# A nanobody against peptidoglycan-associated lipoprotein

The surface this nanobody covers on peptidoglycan-associated lipoprotein, from Alphaproteobacteria, combines strands, loops and helices, with nonpolar side chains lying among charged ones.

Target sequence: MEDMDTQESLDAASEASLIYFGYDRYDLSSDARTGLQAQASWLQAHSSVKVTVEGHCDERGTREYNLALGDRRANSVKNYLVALGIDPSRIHTVSYGKERPAVTGTGATSWSMNRRGYTRVN

Starting nanobody: QVQLQESGGGLVQAGGSLRLSCAASGNLSRAQFKGWYRQAPGKEREFVAGITRTGITDYADSVKGRFTISRDNAKNTVYLQMNSLKPEDTAVYYCAVVWGLYGTSYEFETYWGQGTQVTVSS

The predicted pose of the binder on its target:
Amino acid sequence: MEDMDTQESLDAASEASLIYFGYDRYDLSSDARTGLQAQASWLQAHSSVKVTVEGHCDERGTREYNLALGDRRANSVKNYLVALGIDPSRIHTVSYGKERPAVTGTGATSWSMNRRGYTRVN
Amino acid sequence: QVQLQESGGGLVQAGGSLRLSCAASGNLSRAQFKGWYRQAPGKEREFVAGITRTGITDYADSVKGRFTISRDNAKNTVYLQMNSLKPEDTAVYYCAVVWGLYGTSYEFETYWGQGTQVTVSS
Repeated sequence: MEDMDTQESLDAASEASLIYFGYDRYDLSSDARTGLQAQASWLQAHSSVKVTVEGHCDERGTREYNLALGDRRANSVKNYLVALGIDPSRIHTVSYGKERPAVTGTGATSWSMNRRGYTRVN
Repeated sequence: QVQLQESGGGLVQAGGSLRLSCAASGNLSRAQFKGWYRQAPGKEREFVAGITRTGITDYADSVKGRFTISRDNAKNTVYLQMNSLKPEDTAVYYCAVVWGLYGTSYEFETYWGQGTQVTVSS
């Protein structure tokens, strides 16, 4: 499927629209920045598209702490996309804290995959 | 379908080093998580080390400072450098990769290698 304004199209261009964070961190790794450059290029080519950046955390810590951490993760992604030239009005942020795990479980594998930023096409 | 093949295991004296390799038949650069796990006789399989697609690494406490996970995307290979080996590191070591199905953040599939034996003699 090559619908240009779809999640599938963004995922294909940006290797699944996911970036990952270290424990208790919201800074972007160099590989994460490379992935976001691909997302920004896609957004520039699909100028009518708006996205929501979801911030997510692993299970450790309180719901409130993780809600705030997820917000910081989502905003790190948004701020970088804006720095790459994407109009801020096209990018919304939401934090799900630890409430929407990608992988359920209590081990390092699950935690690594849950500490993520996800760019969703609206 | 991804096929994984571990290599580099063997017999080594305590204090020695080994480097494990895991070669994949598929493009590992799109795998969301790549990891090493081990299973000693009579024990459950345990996490050793992992690396996310955007380069975030994690280690089991028992191996921190001694083991290093790395990857070479051009060669479709993930590595585990094991230094300062102890008899308690004796196990079958498995490579595993986690893929996002259809590039989504909500559906994943894990592929496992067949394992390579590491034996650390005192």

All structures and binding changes here come from computation, with none measured. Residues are numbered sequentially along each chain, not by an antibody scheme. Substitutions are always in the binder, and each mutant is built on and compared with the running best, initially the starting design.

## The CDR3 and CDR2 contacts

True or false: the G103S mutant binds less tightly than the starting design.

Prediction: False; binding is roughly equal. In CDR3, G103 only grazes target D11, and serine finds no lasting partner. The starting design stays.

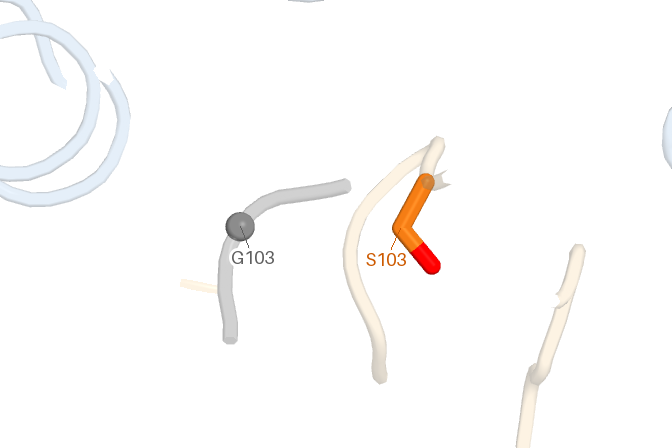
G103S, with the old binder overlaid on the new pose and no target residue near enough to draw; close-ups show old side chains gray, new ones orange and target residues blue. Each close-up shows one of several predicted models, with close polar atoms joined by dashes; the text follows the consensus of the predictions, so the two can differ.

Is T52I/R53H expected to keep, gain or lose binding?

Prediction: A large loss is likely. In CDR2, T52 rests on target Y20, and R53 hydrogen-bonds to the backbone of target E15 and L18. The mutant has no reliable pose, so its contacts cannot explain the loss.

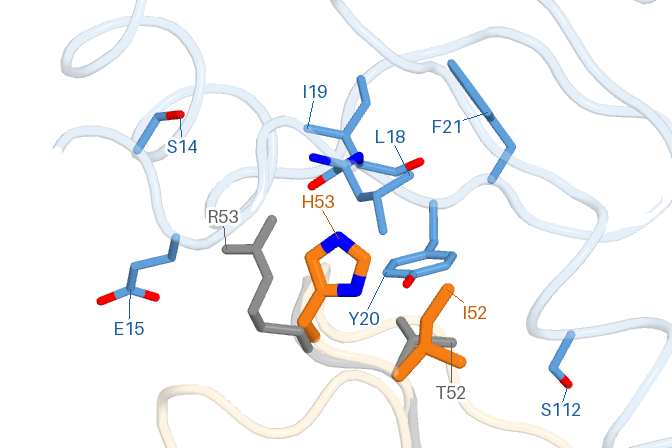
T52I/R53H overlaid on the earlier pose, near target E15, L18 and Y20.

Would the nanobody bind better or worse after V98I?

Prediction: Better. Both side chains at this CDR3 position pack against target M113. Isoleucine's extra carbon probably fits more snugly against the nonpolar methionine. V98I is carried forward.

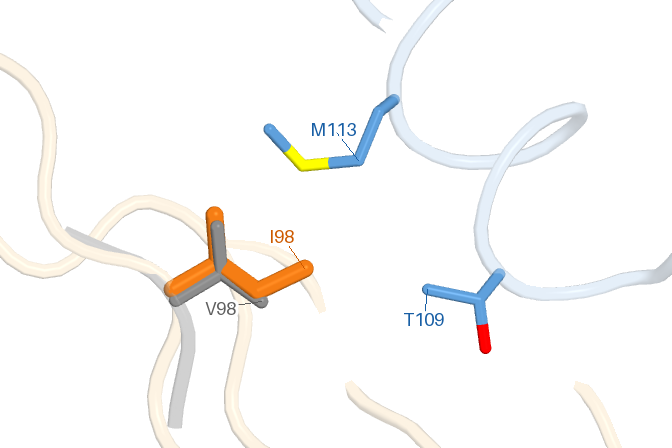
V98I beside target T109 and M113.

True or false: D58E/W99I weakens binding.

Prediction: False; it binds more tightly. CDR2's D58, bridged to target R115 at the start, only brushes target A108 and S112 in the running best. The longer glutamate restores that salt bridge. Position 99 has no steady contact either way, though nearby CDR3 residues gain hydrogen bonds to target R116 and Y118. Neither substitution can claim sole credit, and both are kept.

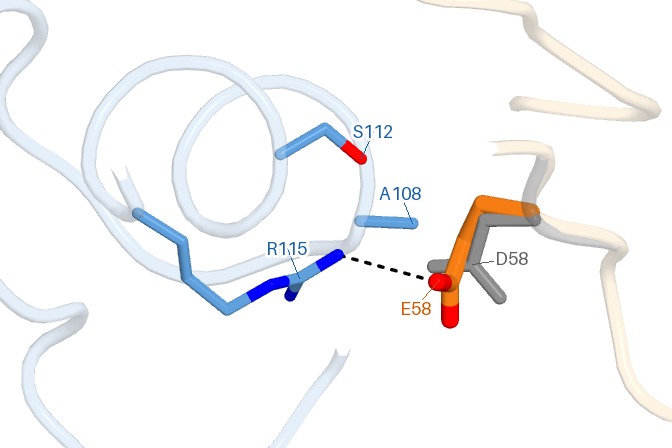
D58E with target A108, S112 and R115.

Should T54S/I56S keep, gain or lose binding?

Prediction: It should lose a great deal. In CDR2, S54 retains threonine's hydrogen bonds to target Y20 and S29 but gives up packing on target I19, D31 and A32. S56 hardly reaches target Y20 and F21, which isoleucine lies against. Lost nonpolar contact is a plausible cause.

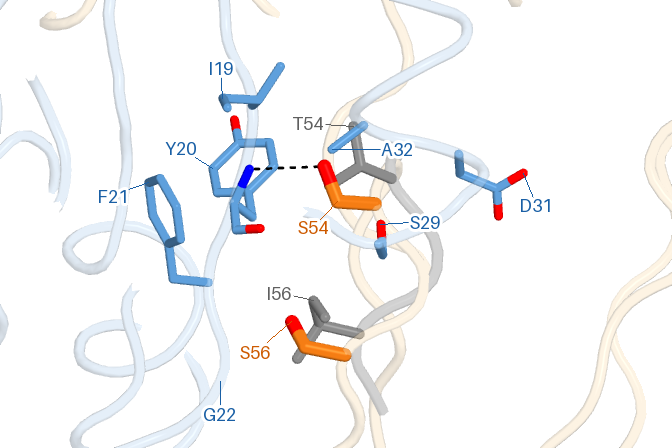
T54S/I56S among target I19, Y20, F21, D31 and A32.

Is binding better or worse after T54Y/S105W?

Prediction: Much worse, apparently. T54 nestles among target I19, D31 and A32, while CDR3's S105 sits against target L18 and Y118. Large rings may not fit, but no dependable pose emerges to show this.

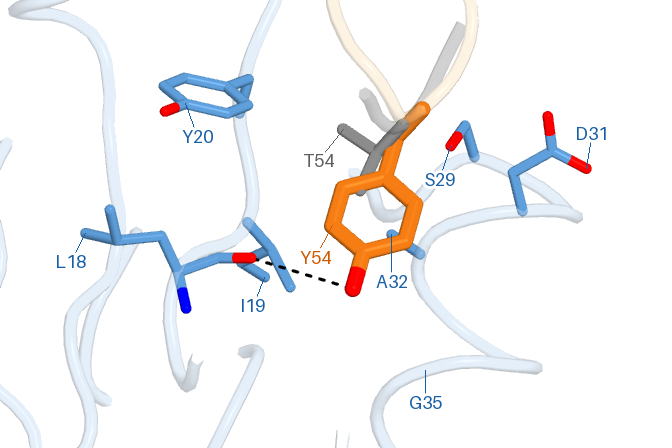
T54Y near target I19, Y20, D31 and A32.

True or false: G100K/G103S binds less tightly than the running best.

Prediction: False; binding strengthens. G100 has no steady partner, whereas lysine packs on target L18, presumably through its long carbon chain. G103 hydrogen-bonds to target D11 through its backbone; serine also bonds to D11 and adds packing on target E8. G103S alone was neutral in the starting design, so the gain may depend on lysine or the earlier substitutions. Both are carried forward.

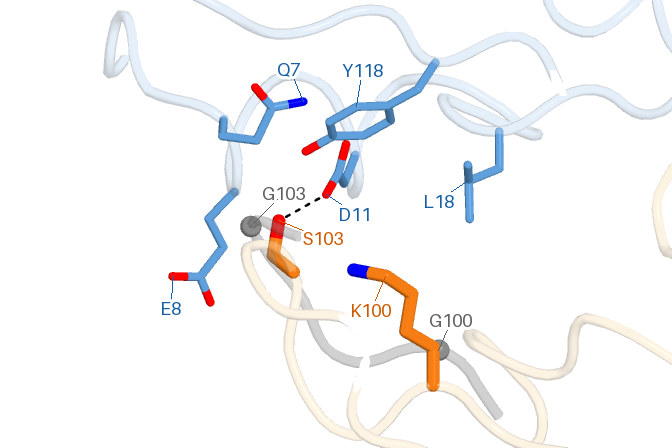
G100K/G103S with target E8, D11 and L18.

What is expected of S103R/Y106R: binding kept, gained or lost?

Prediction: Probably lost. R103 trades serine's contacts for a salt bridge with target D5. Y106 packs on target L18, A102 and R116 and hydrogen-bonds to R116; arginine keeps only A102 of these and lands near the target's own R100. Like-charge repulsion and the missing ring may outweigh the new salt bridges.

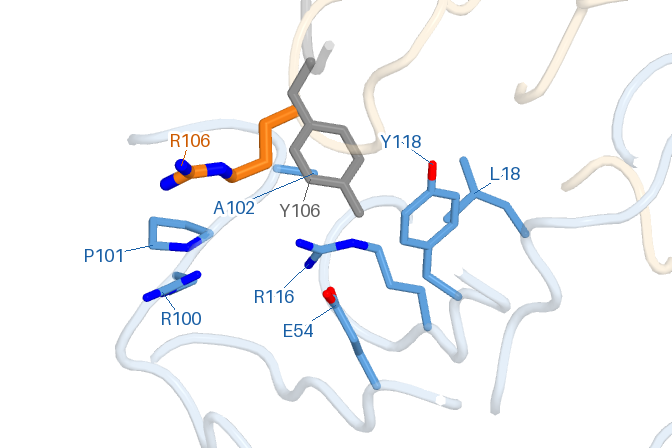
Y106R near target L18, R100, A102 and R116.

After R53Q/F108D, would the nanobody bind better or worse?

Prediction: Far worse, with a shifted pose. Q53 preserves the hydrogen bond to target E15's backbone. CDR3's F108 covers target A102, V103 and M113, but aspartate only skims V103. A charge facing this nonpolar patch is the likelier culprit.

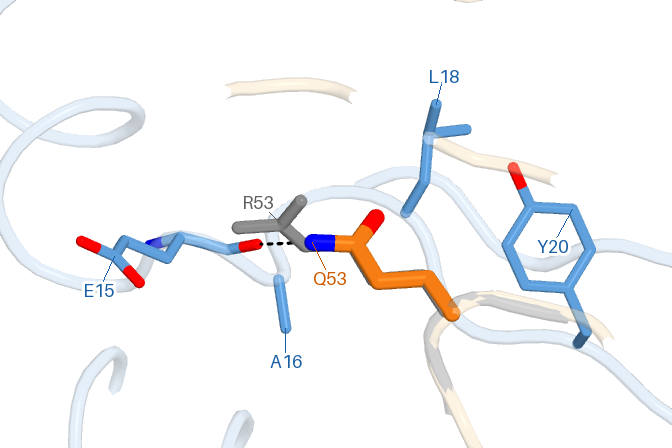
R53Q with target E15, L18 and Y20.

## CDR1 and the CDR2 turn

True or false: F33M/G55L loosens the nanobody's hold.

Prediction: True, by a wide margin. In CDR1, methionine touches the same target residues as F33: T109, S112 and M113. L55 presses on target D31, which glycine scarcely meets, and binder I98 loses target M113. The helix may prefer a rigid ring, or the CDR2 turn may need glycine's backbone freedom.

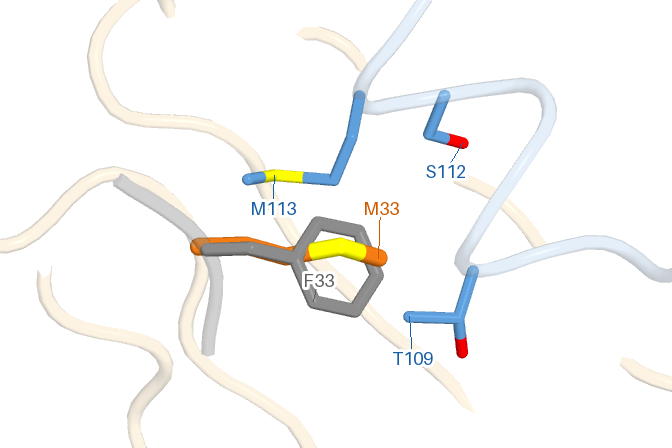
F33M against target T109, S112 and M113.

Is R30M/F33P likely to keep, gain or lose binding?

Prediction: Likely to lose it heavily. R30 makes only glancing contact with target E8. Proline removes F33's ring from the target helix and restricts the backbone, which could matter more, but the pose is too uncertain to tell.

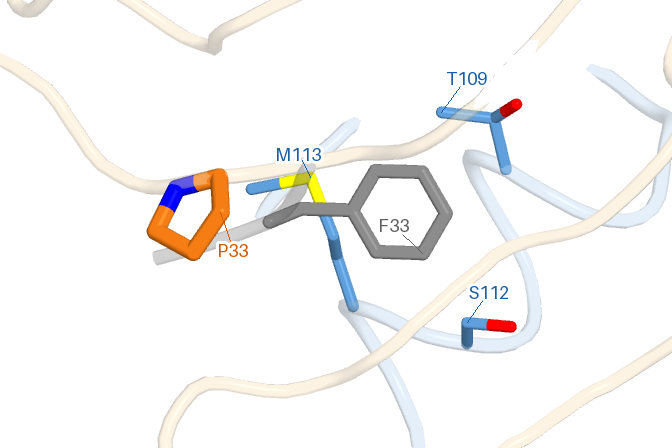
F33P overlaid on the earlier pose, by target T109, S112 and M113.

Does the nanobody bind better or worse with R53K/G55P?

Prediction: Much worse. Lysine keeps the positive charge and the bond to target E15's backbone. P55 contacts target D31, while neighbouring T54 loses its packing on target I19 and D31, suggesting that proline distorts the turn.

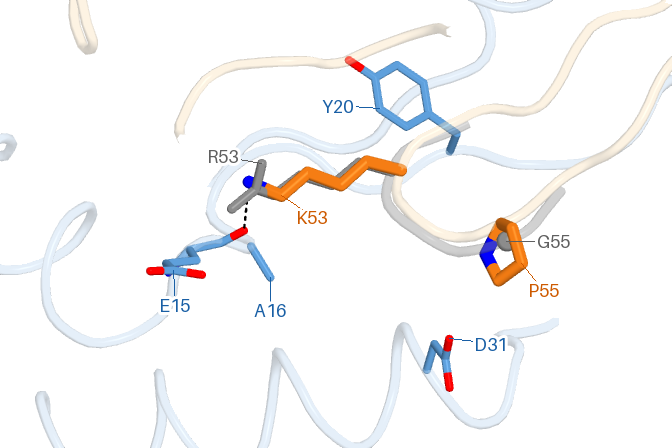
R53K/G55P near target E15, Y20 and D31.

True or false: T52H/R53Y binds less tightly than the running best.

Prediction: True, far less tightly. Two rings replace the residues meeting target Y20 and the backbone of target E15. Crowding is possible, although no trustworthy pose supports an explanation.

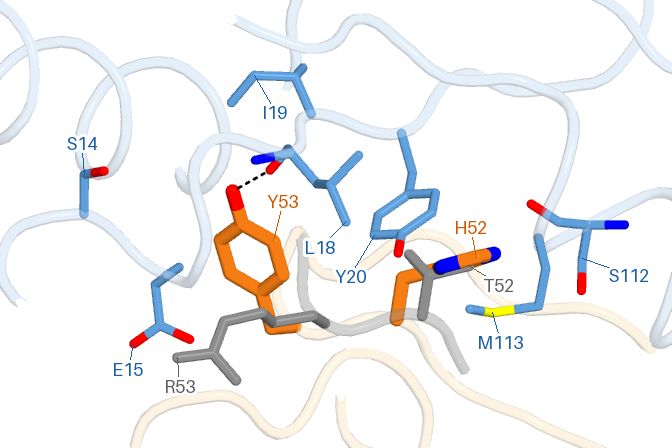
T52H/R53Y overlaid on the earlier pose, near target E15, L18 and Y20.

## Around target Y20 and L18

Would T52S/Y106F be expected to keep, gain or lose binding?

Prediction: Likely to keep it. S52 still packs on target Y20. F106 holds target L18 and A102, exchanging target R116 and its hydrogen bond for packing on target Y118. Tyrosine's hydroxyl seems dispensable, though a new salt bridge from binder R53 to target E15 may compensate. The running best is unchanged.

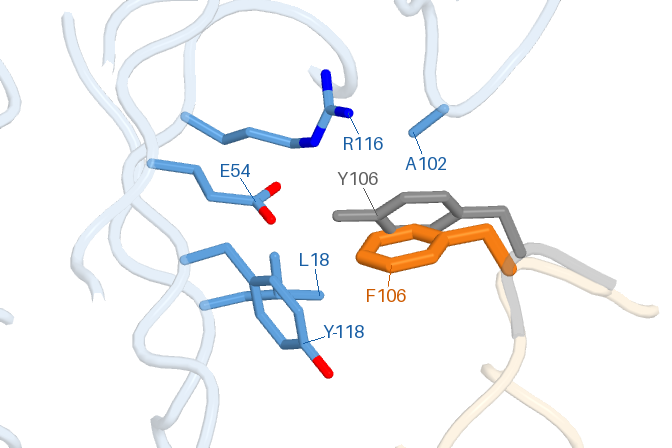
Y106F with target L18, A102, R116 and Y118.

Will binding be better or worse after T54Q/G55H?

Prediction: Considerably worse. Q54 retains threonine's contacts and adds a hydrogen bond to target L18's backbone, while H55, like glycine, hardly meets target D31. The contacts do not explain the drop. Every mutant replacing G55 fares badly, hinting at backbone strain, but each carries a second substitution.

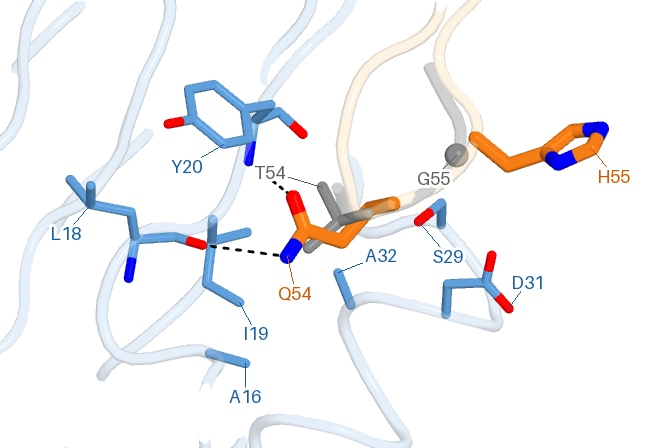
T54Q/G55H among target L18, I19, Y20, D31 and A32.

True or false: T104S reduces binding.

Prediction: False; it stays about the same. Serine gives up threonine's packing on target Q7 and only brushes target Y118, so that CDR3 contact seems to contribute little. The running best keeps T104.

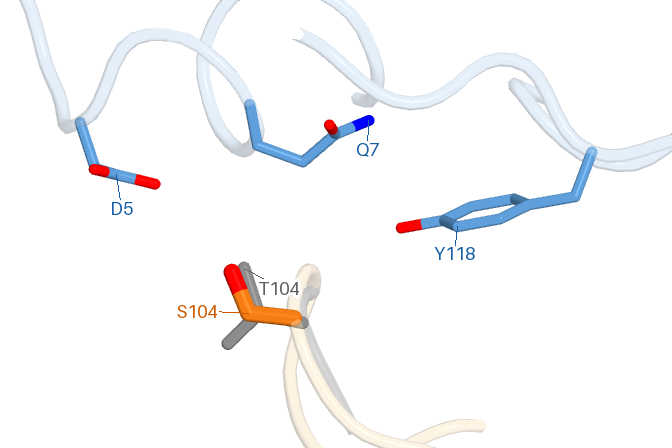
T104S near target Q7 and Y118.

Should K100R/F108L keep, gain or lose binding?

Prediction: It should lose binding. Arginine stays on target L18, adding a salt bridge to target D11 and a hydrogen bond to target S17. Leucine retains target M113 but loses target A102 and V103. As with aspartate at 108, reduced coverage of this patch may be responsible.

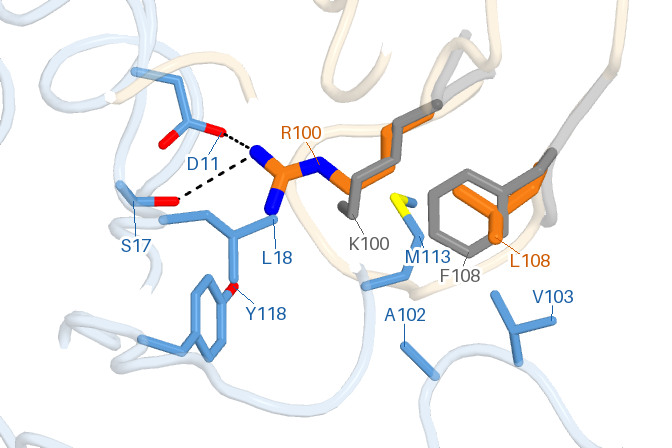
K100R/F108L with target D11, L18, A102, V103 and M113.

## What this surface asks of a binder

The best design overall carries D58E/V98I/W99I/G100K/G103S. It is predicted to bind far better than the start, with a confidently modelled interface.

Final nanobody: QVQLQESGGGLVQAGGSLRLSCAASGNLSRAQFKGWYRQAPGKEREFVAGITRTGITEYADSVKGRFTISRDNAKNTVYLQMNSLKPEDTAVYYCAVIIKLYSTSYEFETYWGQGTQVTVSS

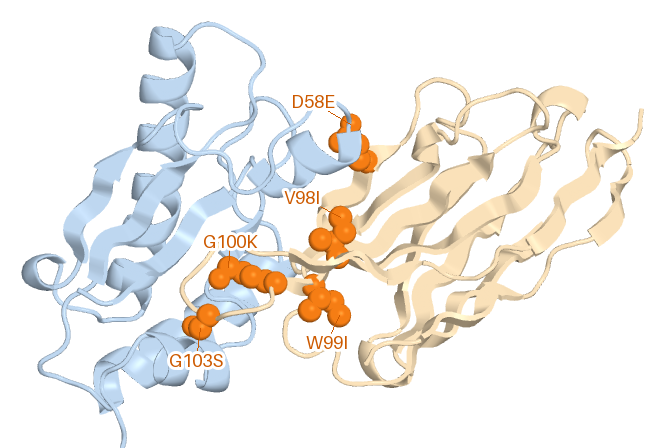
The final complex, with the target pale blue, the binder pale orange and the substituted side chains as orange spheres.

The predictions favor nonpolar cover around target M113, supplied by binder F33, I98 and F108. Only V98I is predicted to help by itself; most other preferences are inferred from paired substitutions. Around target Y20, the predictions favor a compact CDR2: threonine or serine at 52, then R53, T54, G55 and I56.

The best model pairs binder E58 with target R115, and framework R71 with target D31. Its CDR3 lays K100 and an aromatic ring at 106 against target L18, with S103 hydrogen-bonding to target D11. Position 104 accepts threonine or serine.

The predictions argue against rings at 52 to 54, replacing G55 or F33, trimming T54 and I56 together, shrinking or charging F108, and placing a positive charge at 106 near target R100. Extra salt bridges and hydrogen bonds do not appear to make up for lost nonpolar packing.